# Editing a minibinder against a DUF2383 domain-containing protein

The target, a DUF2383 domain-containing protein from Phyllobacteriaceae: MMMQPPDDPKIKRDERLSELATLQVRHTDAANGYDAGLESANATMDPVLRRLSDMHRDCAEQTARILVAHGGEPDPDGSWLSWVHRSVMVARGMIDGLGADVIPGLIDGEKRVLEQLDRVLEQTHWTDVDRNALIGQRDRIEAEIAELNAMKADTGGATS

The starting binder, 84 residues long: MSLKEIFMLIFKLGKTIIEVMKKLVEGSENSEKKQKLVEKQAKKMRKEFEEVEKKGLTKENLHKLLSKIEEIVEDFVEEFAKLR

Co-folded model of the target and the binder:
């Protein structure tokens, strides 16, 4: 017979902020990835990557402020291991070029941030102010996905 | 961006990775084994960059370098966890 530790109230509080902390890291990772891509972006993609980076950096800062207000600790550098693998993936894109053919991958990445944001929004303990801020992040991400889909459709209709 | 410019960005990434490893060891209780682990990974990193310079800056060699960097990081993470 092995004794299992009971659910710790501190673990439940950490889980409560864990989804928000993960969201902050996802925003930071995304911004860092888009910044790295700017060095090789063509004229079509440069403004796209700048806009995406700016959005995620704004959202990361906003999320960090909510974390601090609730006693959490943001990670301004993002996930160490995930940051390494993301940086490697961006560098591979630089080797092969960063043109519009990466747009499907950008959409997938944004959808994964959106999934994390939806997990945060499913929690019911946010103030109206904090919840509205997070909904604003969702609206911004959805708008960017729509723009990326429009660009993908336009590129798919053109020969080059 | 030229392959040389991409190589320099990858080089900066490698340096940053090693600096993060050093900070992780400093944040943990020190041990000679953890410090030796960082030194081992730094030496591997340098050798991999030297190999690419010797073989030439091609797309294939840069992709291979990135794979070696991933292996170095994964090895560090696994070995660091064992030294707790």

The site is a mostly helical stretch of the target, with a nonpolar strip formed by Trp80, Trp83, Val84, Val88, Ala91, Met94 and Ile95, bordered by His85 and Arg92. The binder lays its first and third helices against it. Every structure and outcome here comes from computation, not experiment.

Each design is built on, and compared with, the best one so far, called the template. Edits come in pairs, so their individual effects can only be inferred.

## 1. L13V and L66R

Provided L13V and L66R are both present, the binder's predicted hold on the target loosens sharply. In the template, binder Leu13 rests on the target's Trp83 and Ser87, and Leu66 on its Val88, Ala91 and Arg92. The edited binder has no reliable pose to inspect. Plausibly, arginine fits badly on a nonpolar patch beside another positive charge, though the shorter valine may also cost packing. Neither edit is kept.

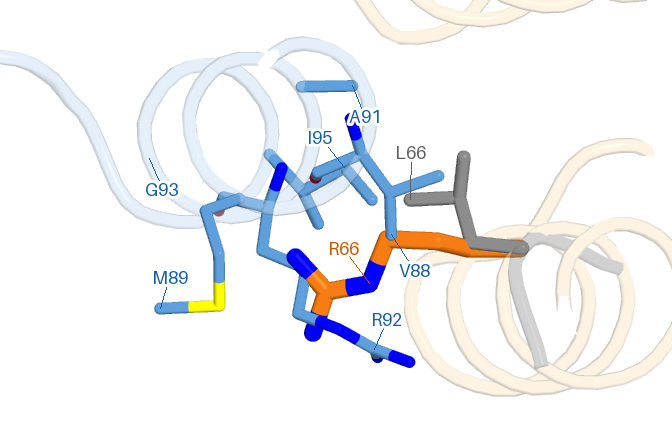
L66R near target Val88, Ala91 and Arg92, with the old side chain gray, the new one orange and target residues blue. Here and below, any dashes link polar atoms that lie close in one sampled model; a bond that most other predictions lack is treated as absent in the text.

## 2. M1S and H63W

Predicted binding with M1S and H63W worsens. Binder residue 1 only grazes the target's Met94, before and after. His63, in the third helix, hydrogen-bonds to target Arg92 and touches Ile95. Tryptophan lies against the target's Arg92 and Val102 but makes no hydrogen bond, so its bulk may be a poor exchange for histidine's polar ring. The template stays.

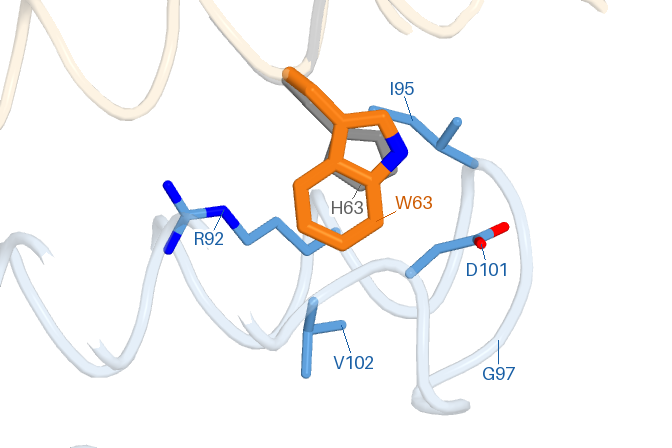
H63W among target Arg92, Ile95 and Val102.

## 3. L66V and E74H

With L66V and E74H, the modelled hold on the target tightens. Binder Val66 gives up the target's Ala91 but still meets Val88 and Arg92. Farther along the third helix, Glu74 only brushed target His85, whereas His74 leans on the target's Arg112 and hydrogen-bonds to its Glu115. Replacing an acid with a hydrogen-bond donor near that glutamate probably helps.

Binder Val77 also reaches target Leu81. Against these gains, binder Glu70 loses its hydrogen bond to target His85, and binder Glu78 comes near the like-charged Glu115. This design becomes the template.

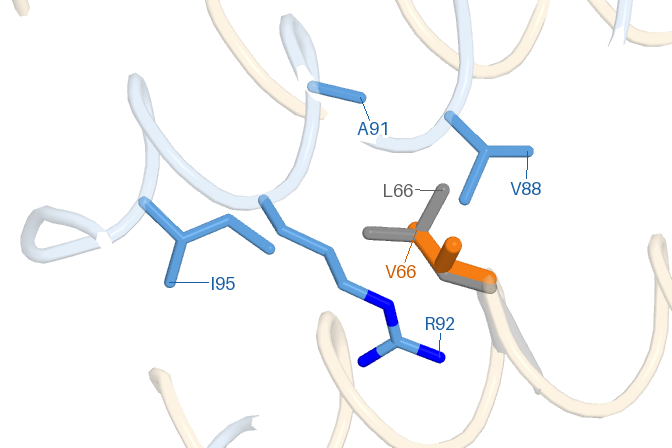
L66V beside target Val88, Ala91 and Arg92.

## 4. I6V and K82R

Carrying I6V and K82R, the design is predicted to be a stronger binder than the template. Val6, in the binder's first helix, covers the target's Met94 and Ile95 as isoleucine did. Neither lysine nor arginine at binder position 82 makes lasting contact. Binder Glu78 no longer sits close to target Glu115, which may ease repulsion, but the edited residues' own contacts do not explain the gain. Both edits are carried forward.

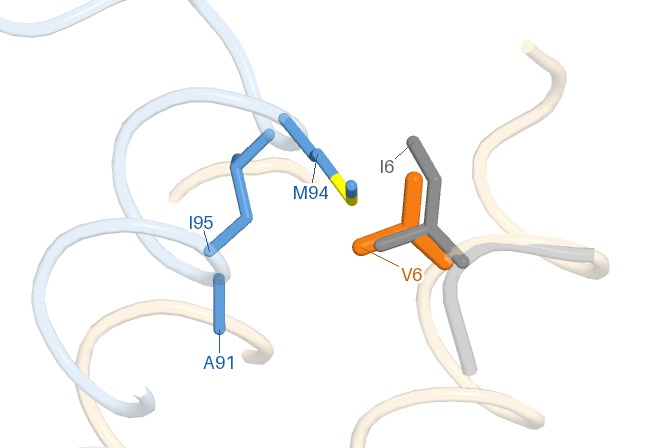
I6V next to target Met94 and Ile95.

## 5. I10T and F76L

When I10T and F76L enter the template, computed binding is greatly weakened. Binder Ile10 skims the target's Ala91 and Ile95, and threonine skims only Ala91. Phe76, in the third helix, rests against target Trp80, a contact leucine does not sustain. Binder His63 also lets go of target Arg92. Despite a few new contacts elsewhere, losing the aromatic pairing and placing a hydroxyl in nonpolar surroundings may both be costly. The edits are dropped.

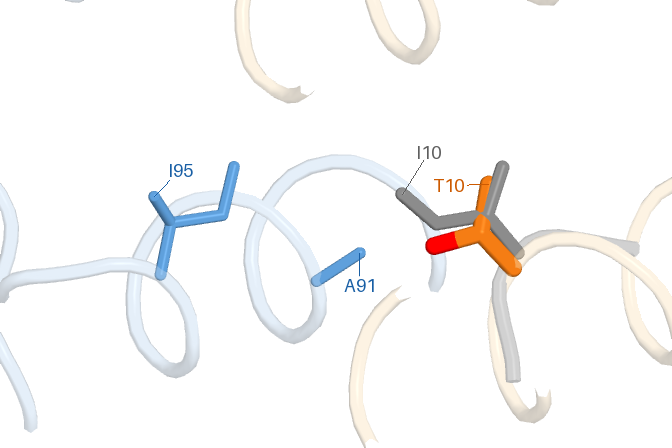
I10T near target Ala91 and Ile95.

## 6. L13I and S67N

Note that L13I and S67N are expected to strengthen the complex. Binder Ile13 keeps leucine's contacts with target Trp83 and Ser87, and Asn67 hydrogen-bonds to target Arg92 as serine did. Around them, binder Met1 settles on target Met94, binder His63 trades its hydrogen bonds with Arg92 for contact with target Asp101, and binder Ile17 leaves Trp83. The edited positions keep their partners, so a subtler improvement in fit may be responsible. This is the new template.

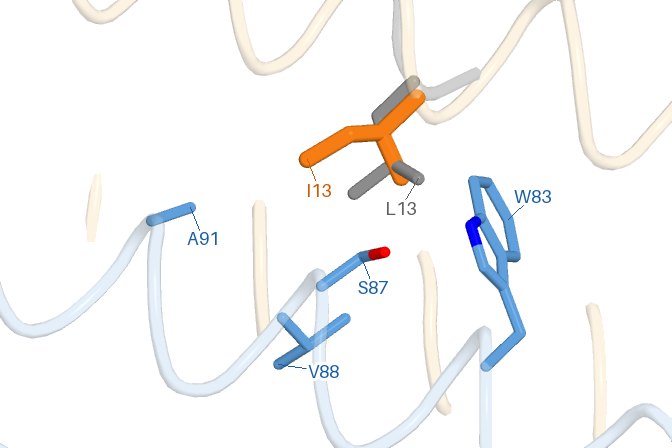
L13I beside target Trp83 and Ser87.

## 7. F7Y and H74S

Provided F7Y and H74S are present, the predicted hold loosens. Binder position 7 has no stable contact with either ring. Ser74 loses histidine's hydrogen bond to target Glu115 and hardly reaches target Arg112. Serine is probably too short to span this gap, and added binder contacts with the target's Trp80 and His85 do not make up the difference. The template is retained.

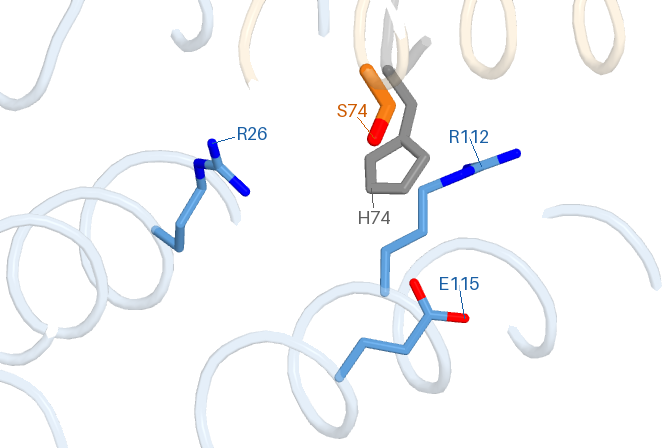
H74S facing target Arg112 and Glu115.

## 8. V20M and V66L

Computed binding with V20M and V66L holds about level. In the first helix, Met20 keeps valine's contact with target Trp80 and adds Trp83. Restoring binder Leu66 recovers target Ala91, while binder Val6 slips off target Ile95. Extra contact thus brings no clear benefit. Position 66 seems to accept either nonpolar residue, which hints that His74 mattered more in design 3. The template does not change.

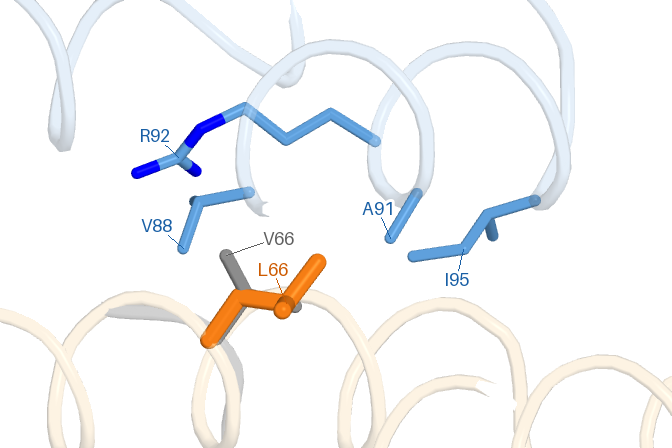
V66L near target Val88, Ala91 and Arg92.

## 9. E70D and A81D

With E70D and A81D, the modelled hold loosens. Binder Glu70 does two jobs, packing against target Val88 and forming a salt bridge with target Arg92. The shorter aspartate bridges to both Arg92 and Arg112 of the target but loses Val88. Binder position 81 makes no persistent contact either way. The lost packing may outweigh the added bridge, or aspartate, a poor helix former, may unsettle the third helix. Both edits are discarded.

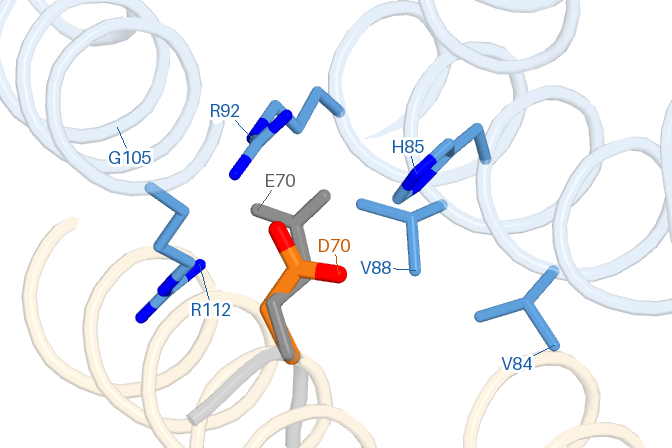
E70D with target Val88, Arg92 and Arg112.

## 10. V73I and F76V

Carrying V73I and F76V, the design is expected to bind more weakly than the template. Binder Val73 and Phe76 both sit against target Trp80. Ile73 only brushes the target's Trp80, Leu81 and Val84, and Val76 has no dependable contact. Some first-helix contacts with the two target tryptophans also rearrange. As in design 5, a smaller residue at 76 loses Trp80, suggesting that the phenyl ring provides the necessary reach. The template stands.

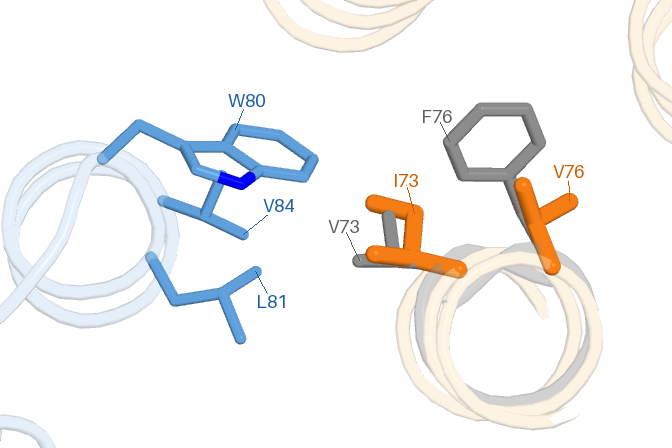
V73I and F76V around target Trp80, Leu81 and Val84.

## 11. L3E and N67D

When L3E and N67D are introduced, predicted binding is much weakened. Binder Asp67 turns asparagine's hydrogen bond with target Arg92 into a salt bridge. Position 3, which grazed target Ile95 as leucine, meets target Leu98 as glutamate. However, the whole binder shifts: its His74 loses the target's Arg112 and Glu115, and its His63 loses Asp101. Either new charge could drive the move, and the salt bridge apparently cannot repay it. Neither edit is adopted.

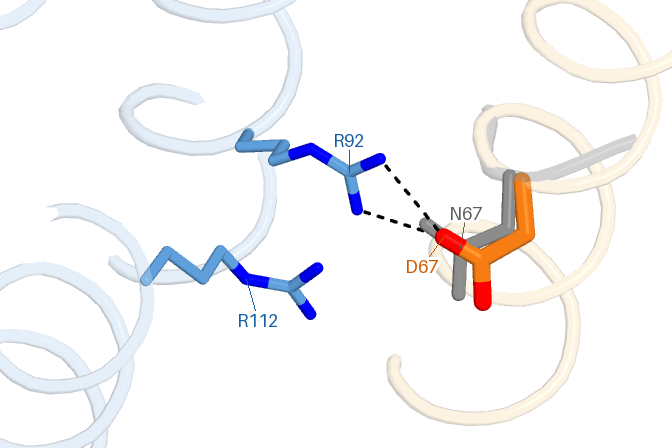
N67D near target Arg92 and Arg112.

## 12. M21L and L62Y

Note that M21L and L62Y are expected to leave the complex about as strong as before. Binder Leu21 sits more firmly on target Trp80 than methionine did, and Tyr62 takes over leucine's contact with target Ile95. Binder Val77 gains Trp80, while binder Ile13 loses target Trp83. Nonpolar contact seems to be redistributed without real gain, and the template remains.

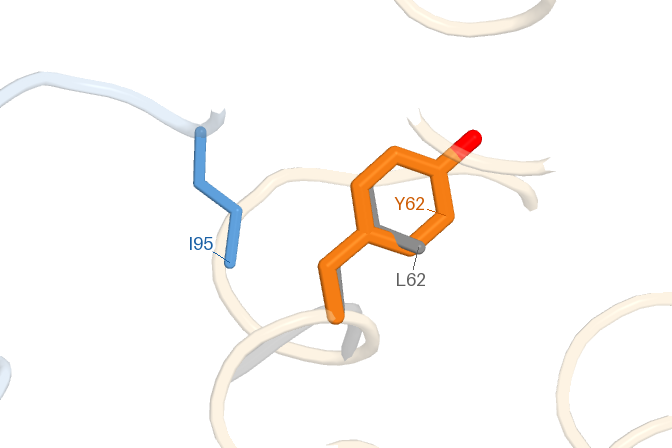
L62Y against target Ile95.

## 13. T16S and L24F

Provided T16S and L24F come together, the predicted hold is essentially unchanged. Both lie in the binder's first helix. Ser16 still touches target Trp83 without threonine's methyl group, and Phe24 meets target Trp80 as leucine did. Binder Ile17 replaces Ile13 on Trp83. These positions appear tolerant of modest size changes, though opposing effects could cancel. The edits are not kept.

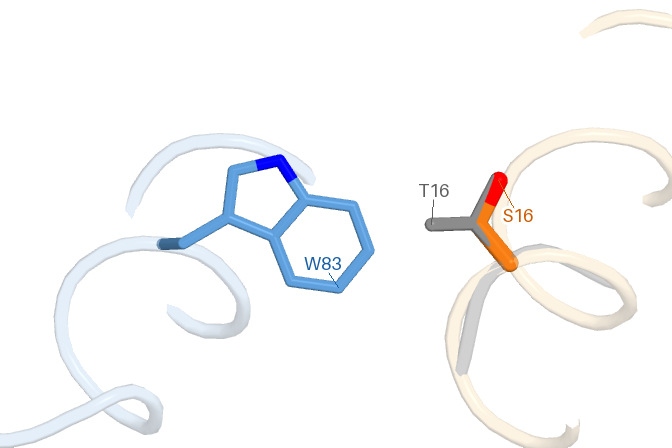
T16S beside target Trp83.

## 14. I17L and E70N

Modelled binding with I17L and E70N worsens greatly. Binder Leu17 adds the target's Trp80 and Trp83 to isoleucine's contact with Val84. Neutral Asn70, however, loses the salt bridge to target Arg92 and only skims Val88. The links from binder His74 to target Glu115 and from binder Glu78 to target Arg119 also break. Read alongside design 9, this suggests that position 70 benefits from both glutamate's length and its charge. The template stays.

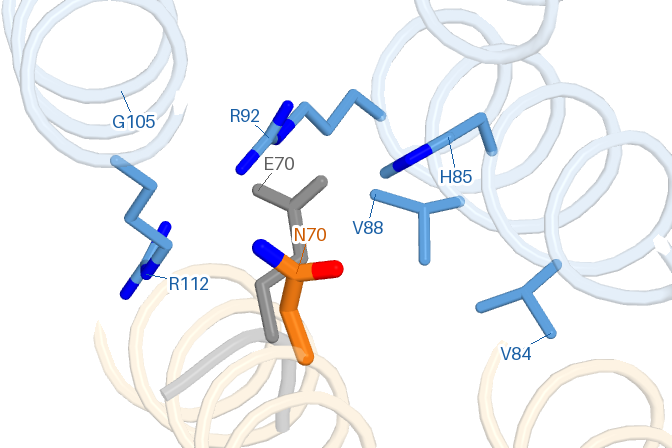
E70N among target Val88, Arg92 and Arg112.

## 15. L9M and K59E

With L9M and K59E, the predicted hold loosens markedly. Binder Met9 preserves leucine's contacts with target Ala91 and Met94. Binder Lys59 lies against the target's Ile95 and Asp96, and glutamate keeps Ile95 but puts a negative charge beside that aspartate. Repulsion is the likeliest cause. The binder also loses its contact with target Asp101 and its polar links to Glu115 and Arg119. Both edits are set aside.

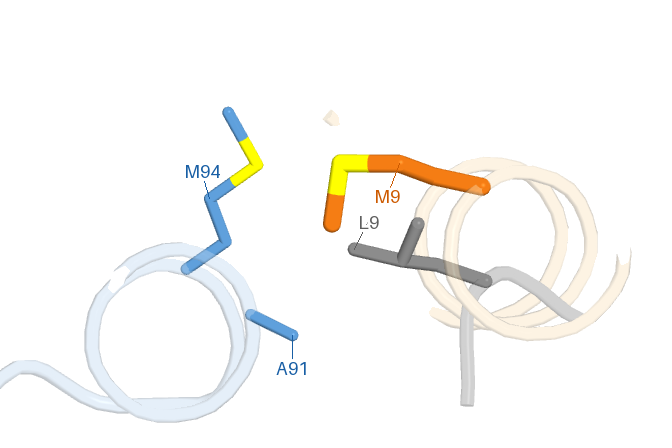
L9M next to target Ala91 and Met94.

## The best design

Design 6 is the best overall, carrying I6V, L13I, L66V, S67N, E74H and K82R. It has a confidently modelled interface and is predicted to bind far better than the starting binder.

Its sequence: MSLKEVFMLIFKIGKTIIEVMKKLVEGSENSEKKQKLVEKQAKKMRKEFEEVEKKGLTKENLHKLVNKIEEIVHDFVEEFARLR

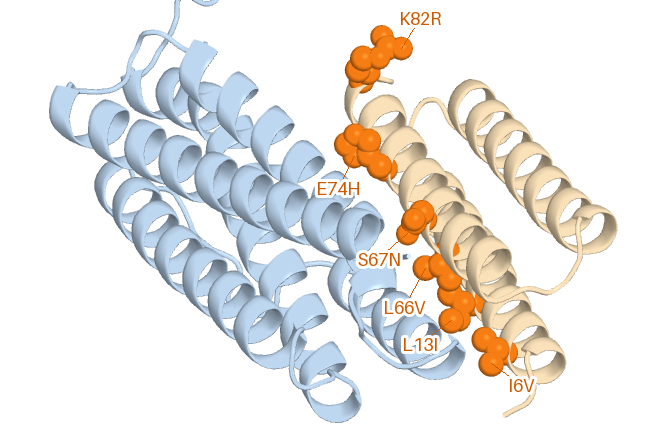
The final complex, with the target pale blue, the binder pale orange and side chains changed from the start as orange spheres.

## What this target wants from a binder

The predictions favor a continuous nonpolar face. Binder Val6, Leu9 and Leu62 cover the target's Met94 and Ile95, Ile13 and Ile17 cover its Trp83 and Val84, and valine or leucine at 66 meets its Val88. Binder Val20, Leu24, Val73 and Phe76 surround target Trp80, with the aromatic ring at 76 seemingly the hardest to replace.

They also favor matched polar partners along the binder's third helix: Lys59 and His63 by target Asp96, neutral Asn67 and acidic Glu70 at target Arg92, His74 at target Arg112 and Glu115, and Glu78 at target Arg119.

With the caution that every edit had a partner, the predictions argue against arginine at binder position 66, an acid at 59, tryptophan at 63, and shorter side chains at 70, 74 or 76. New acids at 3 and 67 and a polar residue at 10 are also suspect. An extra contact or salt bridge is not favored when it comes at the cost of the existing fit.